User: The target is a clan AA aspartic protease from Cyanophyceae.

Target sequence: MIYGRLIDHKAIVPVIFRFPQQPDFSVDFAIDTGFNGYLTLPPQAVSAMNLPLYSSTPIRLADGSEALSAIHLLTIVWDDVEKVVLILASGYKPLLGTAMMEGYHLEIDFEDNGVVSLEKIQSPMS

Starting minibinder: QPPTIHVSMKAFNLAYRALIRIEAGEEEEIEEEEEGATEEEVRAARIFLAFMLNGGNLWPVLNQ

Here is the predicted structure of the unmutated complex.
């Protein structure tokens, strides 16, 4: 189970970044159900990193135009399990998309400092 | 479990904007945000970004 908080109207959850021989980093990501991928980080933070390039994808900007954004492979710890995911170099904030929440039930209490939780679905749908 | 270093959204934003100003040299409209992050929190975010920039050691683990 993953827990977070509603802060400044954003549903914040931790993503754990693990580096060999270093402490883990718990990095706050905002849940964005309008993003169908795994994670985003701002382009300059990602492009300056030596992450393996996976591909590039057209992304529609707020003004309706399109730009190419880099997609990289990244290993994180998610729900206590090391997981290889894709990270999109886009936007200005760390965002967490619906692909990361595949198979999870999301609950959000929309109040200041409200609880956010992600719990694995126990197959309620047949 | 070793101590986990927390990188808040505010600390990340402050550290990332400092990175942009140094790397790009681009002039942006400066937004002075209310301080919600301590110096220690911003330092944690800077260290996280430095690890991503200098090592990306995550991918060497995958290659083994």
């Amino acid at each position: 189970m993953i827990y977070g908080r509603l802060i400044d109207h954003k549903a914040i959850v931790p993503v754990i970044f693990r580096f060999p021989q270093q402490p883990d980093f718990s990095v706050d990501f905002a849940i964005d159900t309008g993003f169908n991928g795994y994670l985003t980080l701002p382009p300059q933070a990602v492009s300056a990193m030596n992450l393996p390039l996976y591909s590039s994808t057209p992304i529609r900007l707020a003004d309706g135009s399109e730009a190419l954004s880099a997609i990289h492979l990244l290993t994180i710890v998610w729900d206590d399990v090391e997981k290889v995911v894709l990270i999109l170099a886009s936007g200005y904030k760390p965002l967490l998309g619906t692909a990361m929440m595949e198979g999870y039930h999301l609950e959000i209490d929309f109040e200041d400092n409200g609880v956010v939780s992600l719990e694995k679905i126990q197959s309620p749908m047949s | 479990q070793p101590p986990t270093i927390h990188v808040s959204m505010k600390a990340f934003n402050l550290a990332y904007r400092a990175l942009i100003r140094i790397e790009a040299g681009e002039e942006e409209e400066i937004e002075e945000e209310e301080e919600g992050a301590t110096e220690e929190e911003v330092r944690a975010a800077r260290i996280f970004l430095a690890f991503m920039l200098n090592g990306g050691n995550l991918w060497p683990v995958l290659n083994q």

Model: All structures and effects on binding here are computed estimates, not measurements.

User: Binder Pro2 has no steady target contact. Predict the consequence of p.Pro2Arg for target engagement.

Model: Probably much stronger engagement, so this becomes the reference, the design later steps build on. Arg2 forms a salt bridge with target Asp24 and hydrogen-bonds to the backbone of target Phe19 and Gln22. The pose shifts, and binder Pro3 pairs backbones with target Asp24. This anchoring likely outweighs the like charge of nearby target Arg18.

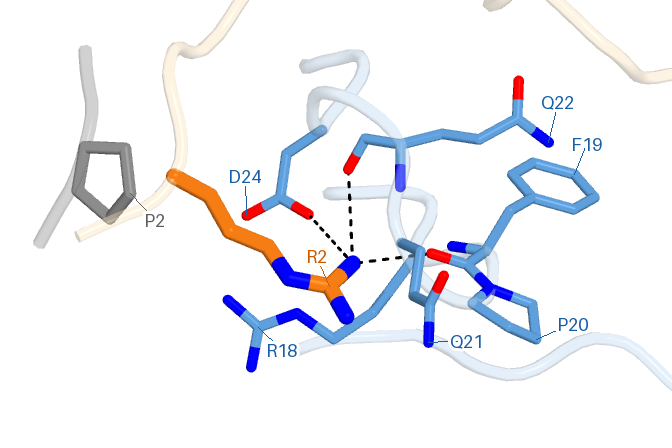
p.Pro2Arg near target Arg18, Phe19, Gln22 and Asp24 (blue), with the old side chain (gray) overlaid on the pose of the new (orange). Each close-up shows one of several predicted models, with close polar atoms joined by dashes; the text follows the consensus of the predictions, so the two can differ.

User: Binder Pro3 also rests on target Pro23. If you tried p.Pro3Met, what would you anticipate?

Model: Essentially no change in predicted binding, so the reference stays. Met3 makes the same contacts, and the backbone pairing apparently works with either residue.

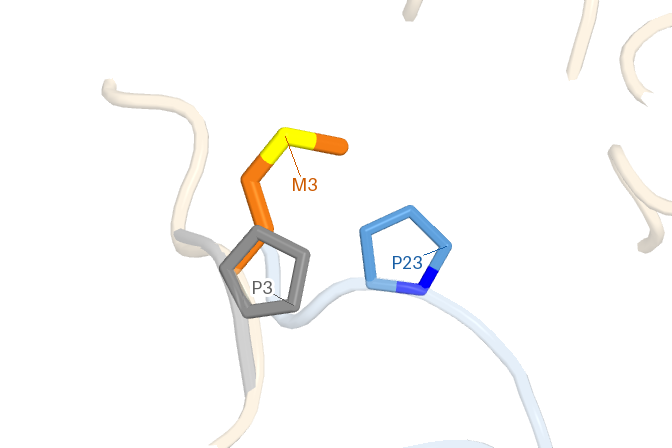
p.Pro3Met beside target Pro23.

User: Binder Val7 pairs backbones with target Ser26 and Asp28 and touches Val27. Binder Met9 meets target Ile12, Asp28, Lys93 and Pro94; binder Gly56 hydrogen-bonds to target Gln22, which binder Trp59 grazes. With p.Val7Trp + p.Met9Leu + p.Gly56Asn + p.Trp59Asn, does the binder hold on differently?

Model: Yes, it is predicted to lose much of its hold, with no reliable placement. Tryptophan may crowd the paired strands, but no mutation is isolated.

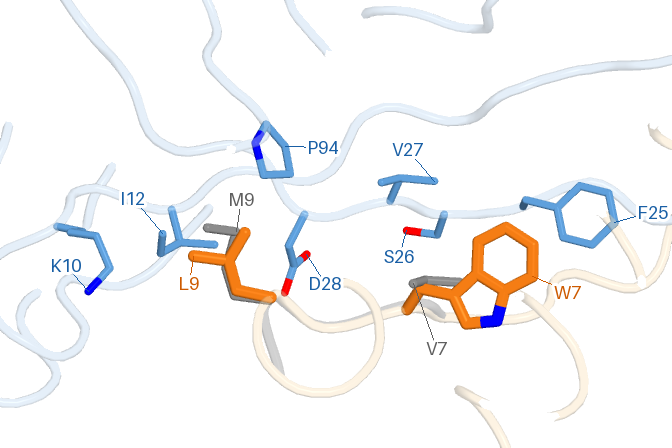
p.Val7Trp and p.Met9Leu near target Ile12, Val27, Asp28 and Pro94.

User: Binder Ile47 leans on target Phe25. Would p.Ile47Leu be an upgrade?

Model: No, a predicted downgrade. Leu47 still reaches Phe25, but the pose shifts and binder Arg2 loses its bond to target Gln22. Isoleucine's branching may seat the helix better.

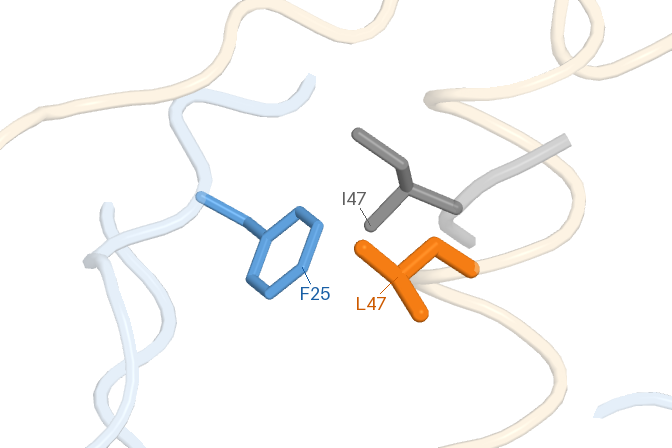
p.Ile47Leu beside target Phe25.

User: Binder Leu19 lies against target Gln44 and Ala48. After p.Leu19Phe, how well does it bind?

Model: Probably far less well, and its placement becomes uncertain. A rigid ring may be too bulky against this target helix.

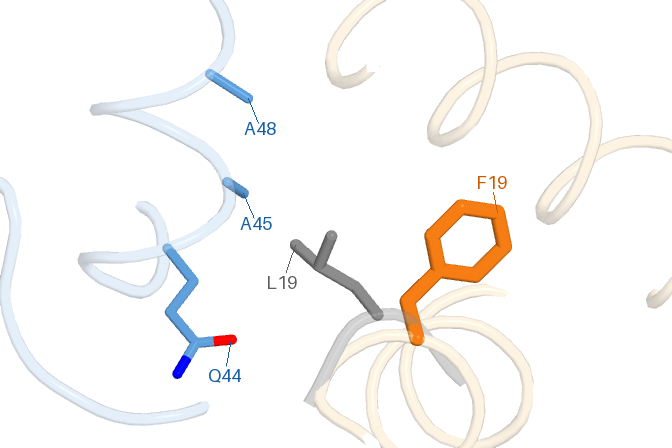
p.Leu19Phe near target Gln44, Ala45 and Ala48.

User: Asn13, in the binder's first helix, makes no lasting target contact. Predict the consequence of p.Asn13Asp.

Model: Probably much weaker engagement. Asp13 makes none either, yet the pose shifts and binder Tyr16 loses its hydrogen bond to target Gln44. The contacts do not explain why the added charge would do this.

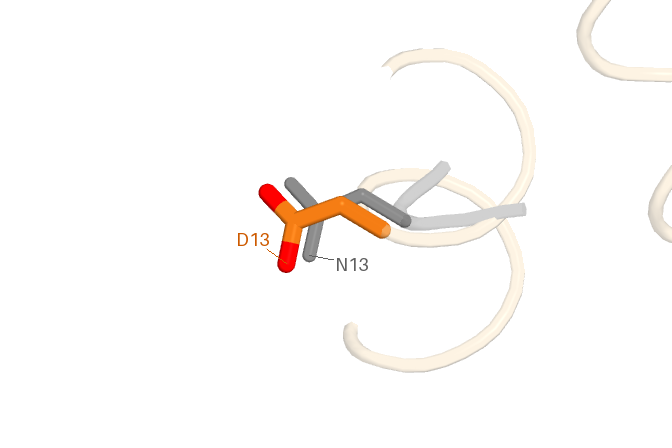
p.Asn13Asp, with no target residue close enough to draw.

User: Binder His6 touches target Ser26 and hydrogen-bonds to Asp28, binder Phe48 meets target Phe25 and Met49, and binder Gly56 and Asn57 adjoin target Gln22. What would you anticipate from p.His6Leu + p.Phe48Ile + p.Gly56Ala + p.Asn57His?

Model: A decline in predicted binding. Leu6 loses target Asp28, Ile48 loses target Met49, and binder Leu58 no longer bonds to target Gln22. Any of these losses could contribute.

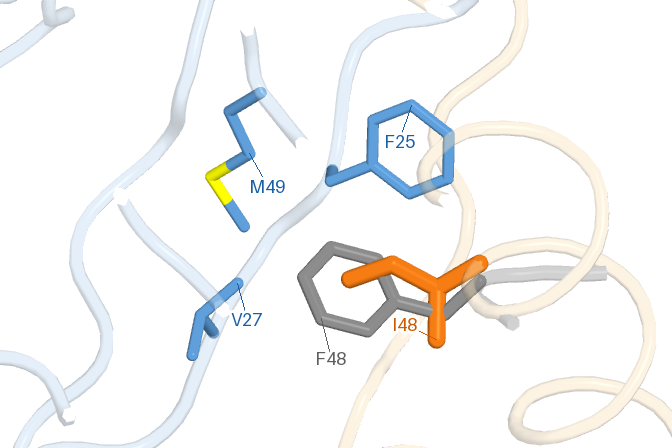
p.Phe48Ile near target Phe25, Val27 and Met49.

User: Binder Thr4 touches target Asp24 and Ser26, and binder Phe12 nestles against target Leu41, Pro42 and Pro94. Binder Leu19 meets target Gln44, which binder Glu23 grazes. Does p.Thr4Trp + p.Phe12Val + p.Leu19Tyr + p.Glu23Gln change the hold?

Model: Yes, the modelled hold is far weaker, with no dependable pose. Valine may underfill the hydrophobic patch, and position 19 again carries a ring, but their effects cannot be separated.

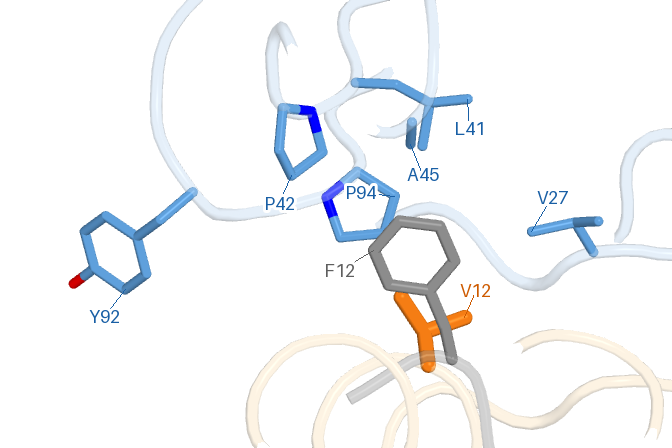
p.Phe12Val near target Leu41, Pro42 and Pro94.

User: Binder Gly55 skims target Ala48, Met49 and Asn50; binder His6 bonds to target Asp28, and binder Gly56 and Asn57 border target Gln22. Would p.His6Lys + p.Gly55Val + p.Gly56Asn + p.Asn57Ser be an upgrade?

Model: No, more of a wash in the predictions. Lys6 loses target Asp28, while Val55's backbone bonds to target Gln22 in place of binder positions 56 and 58. His6 and the loop seem adaptable, which hints that p.Phe48Ile mattered in the earlier decline.

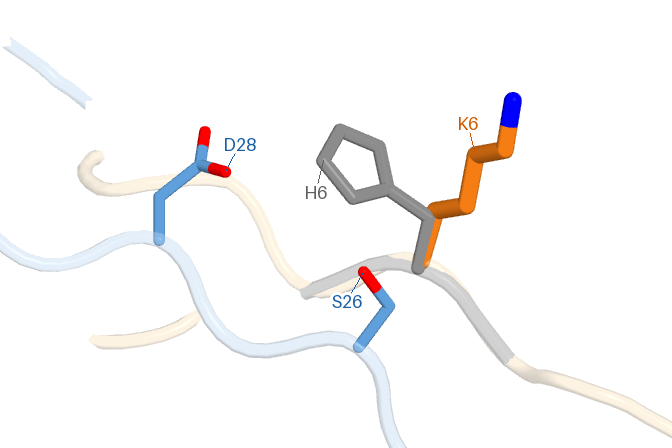
p.His6Lys near target Ser26 and Asp28.

User: Binder Val7 sits on target Val27, and binder Phe48 on target Phe25 and Met49. Binder Tyr16 touches target Pro42 and bonds to Gln44, near binder Glu23. After p.Val7Arg + p.Tyr16Glu + p.Glu23Gln + p.Phe48Tyr, how well does it bind?

Model: Probably far less well, with no trustworthy arrangement of the complex. Placing charges against nonpolar surfaces is a plausible cause, though no single mutation can be blamed.

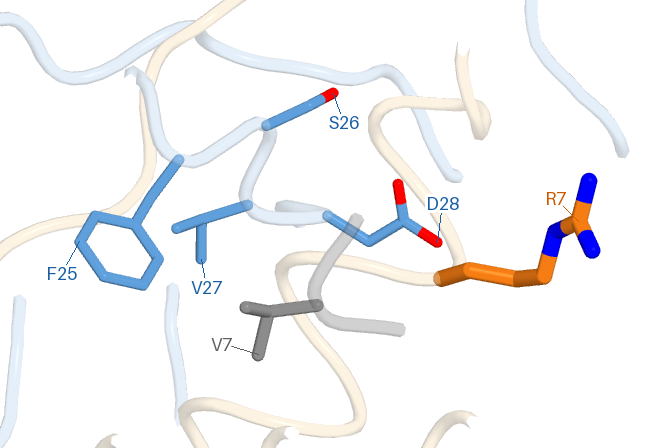
p.Val7Arg laid onto the earlier pose, along target Phe25 to Asp28.

User: Binder Phe51 contacts target Phe19, Gln22, Phe25 and Met49, and binder Phe12 covers the target's Leu41 patch. Binder Glu23 and Asn57 only brush the target. Predict the consequence of p.Phe12Ile + p.Glu23Arg + p.Phe51Ile + p.Asn57Arg.

Model: Probably much weaker engagement, without a credible pose. Isoleucine may not replace the rings' broad packing surfaces, although the arginines could also contribute.

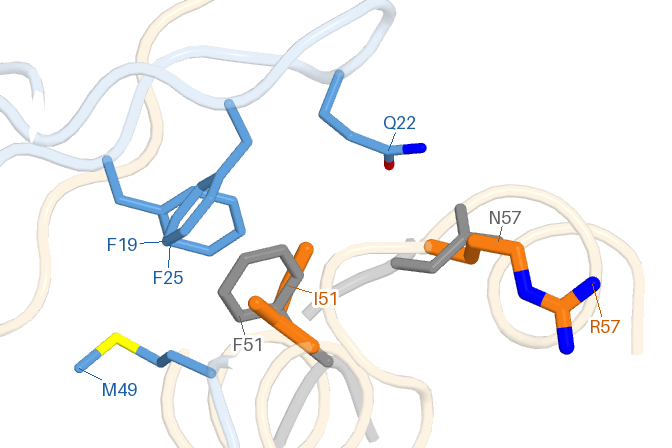
p.Phe51Ile and p.Asn57Arg near target Phe19, Gln22, Phe25 and Met49.

User: Binder Pro3 meets target Pro23 and Asp24, and binder Tyr16 meets target Pro42 and Gln44. Binder Glu28 has no stable contact, and binder Asn57 brushes target Gln22. What would you anticipate from p.Pro3Met + p.Tyr16Phe + p.Glu28Val + p.Asn57Asp?

Model: A predicted improvement, and all four join Arg2 in the new reference. Phe16 packs against target Pro42 and Gln44 without the hydrogen bond, while Asp57 gains one to target Gln22. Met3 is neutral alone and Val28 stays off the interface, so Phe16 and Asp57 are the likelier contributors, though neither is isolated.

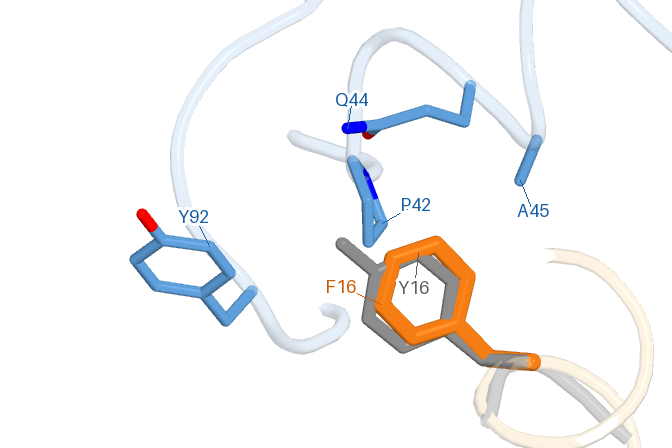
p.Tyr16Phe near target Pro42, Gln44, Ala45 and Tyr92.

User: Binder Ile20 rests against target Gln44. If we swap in p.Ile20Leu, does it hold on differently?

Model: Not really; the predicted hold is similar, so Ile20 stays. Leucine keeps the contact, which apparently tolerates either branching pattern.

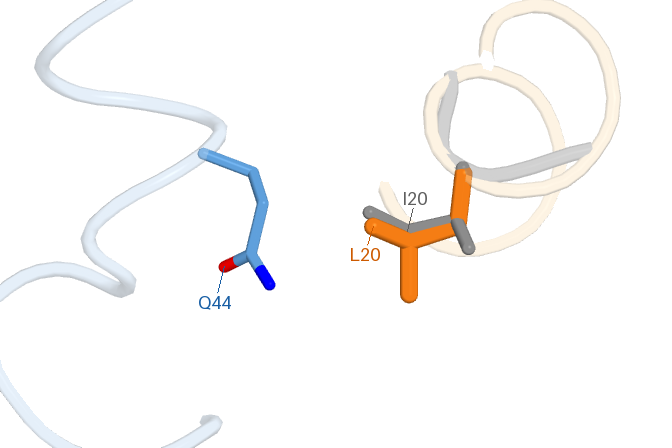
p.Ile20Leu beside target Gln44.

User: Binder Thr4 lies across from target Asp24 and Ser26. Suppose someone swapped in p.Thr4His. Would that be an upgrade?

Model: No, probably a wash. His4 only grazes Asp24, suggesting that threonine's packing contributes little.

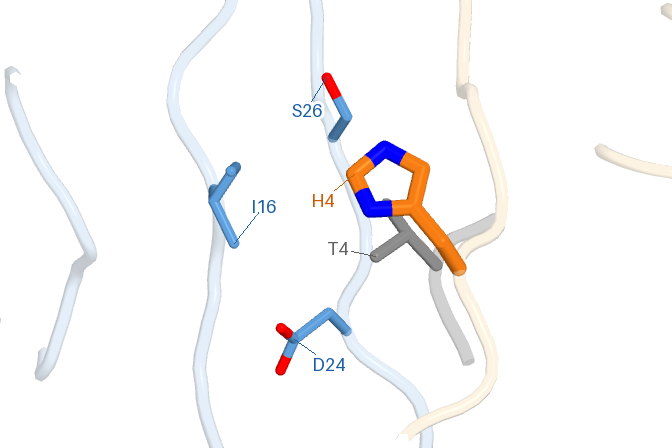
p.Thr4His near target Ile16, Asp24 and Ser26.

User: Ala44, in the binder's second helix, lacks a steady target contact. After p.Ala44Gly, how well does it bind?

Model: Probably about as well as before. Gly44 also stays clear of the target, and binder His6 loses its packing against target Asp28 at no apparent cost.

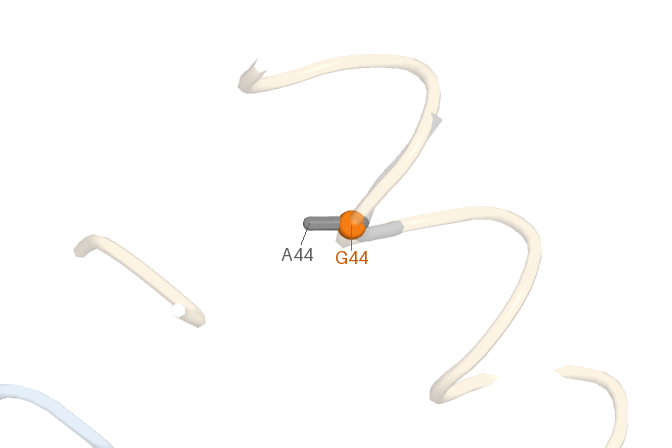
p.Ala44Gly, with no target residue in drawing range.

User: Binder Val7 pairs with target Ser26 and Asp28, its side chain against target Val27. Predict the consequence of p.Val7Thr.

Model: Probably weaker engagement. Thr7 keeps those contacts, but packing is lost between binder Ile47 and target Phe25, and between binder His6 and target Asp28. Threonine is close to valine in shape, so its hydroxyl likely suits this nonpolar spot poorly.

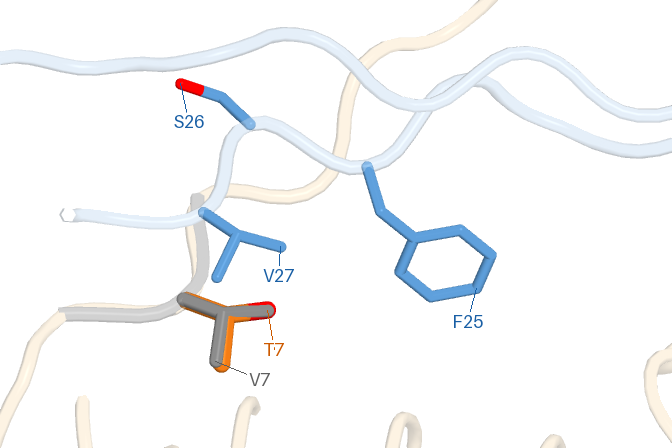
p.Val7Thr near target Phe25, Ser26 and Val27.

User: Binder Met9 now touches target Ile12, Asp28 and Pro94. If you tried p.Met9Gln, what would you anticipate?

Model: Essentially no change in computed binding. Gln9 keeps only Ile12, so methionine's wider packing seems dispensable.

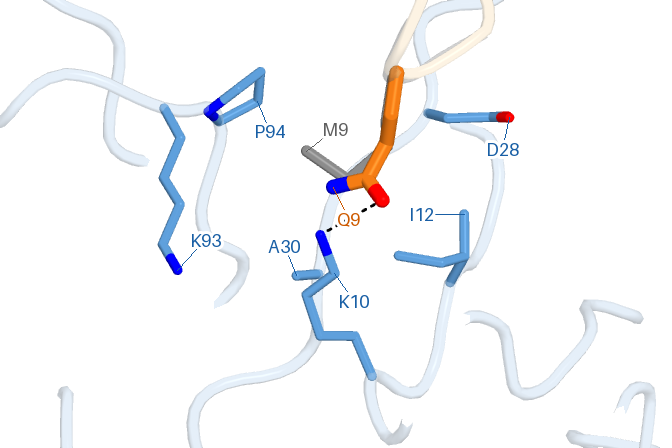
p.Met9Gln near target Ile12, Asp28 and Pro94.

User: Which design is best overall?

Model: The reference carrying p.Pro2Arg + p.Pro3Met + p.Tyr16Phe + p.Glu28Val + p.Asn57Asp, which is predicted to bind far better than the start.

Final sequence: QRMTIHVSMKAFNLAFRALIRIEAGEEVEIEEEEEGATEEEVRAARIFLAFMLNGGDLWPVLNQ

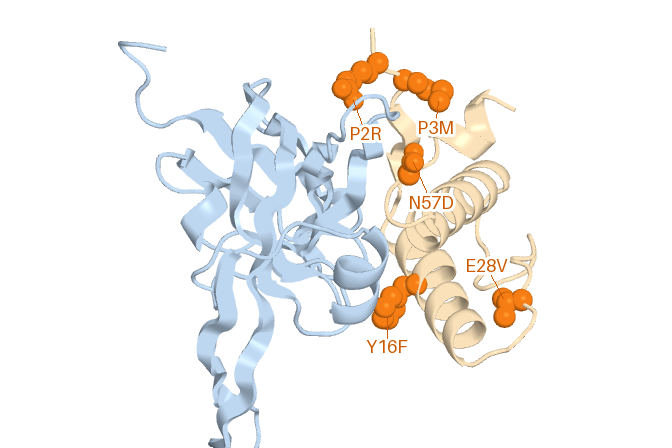
The final complex, with the target pale blue, the binder pale orange and side chains changed from the start as orange spheres.

User: What does this target want from a binder?

Model: The predictions favor a binder strand whose positions 3, 5 and 7 pair backbones with target Asp24, Ser26 and Asp28. Arginine at position 2 anchors it to target Asp24, and small, nonpolar Val7 fits against target Val27.

They also favor closely fitted hydrophobic helices: binder Phe12 on target Leu41, Pro42 and Pro94; binder Leu19 on target Gln44 and Ala48; and binder Ile47, Phe48 and Phe51 around target Phe25. Binder Phe16 by target Pro42 and binder Asp57 by target Gln22 belong to a favorable combination. Support for Asp57 and all these phenylalanines comes only from grouped mutations.

Binder positions 3, 4, 9, 20 and 44 tolerate the single mutations tried. The predictions argue against a ring at 19, aspartate at 13, a polar side chain at 7 and leucine at 47, and, less certainly, against shrinking the aromatics at 12, 48 and 51.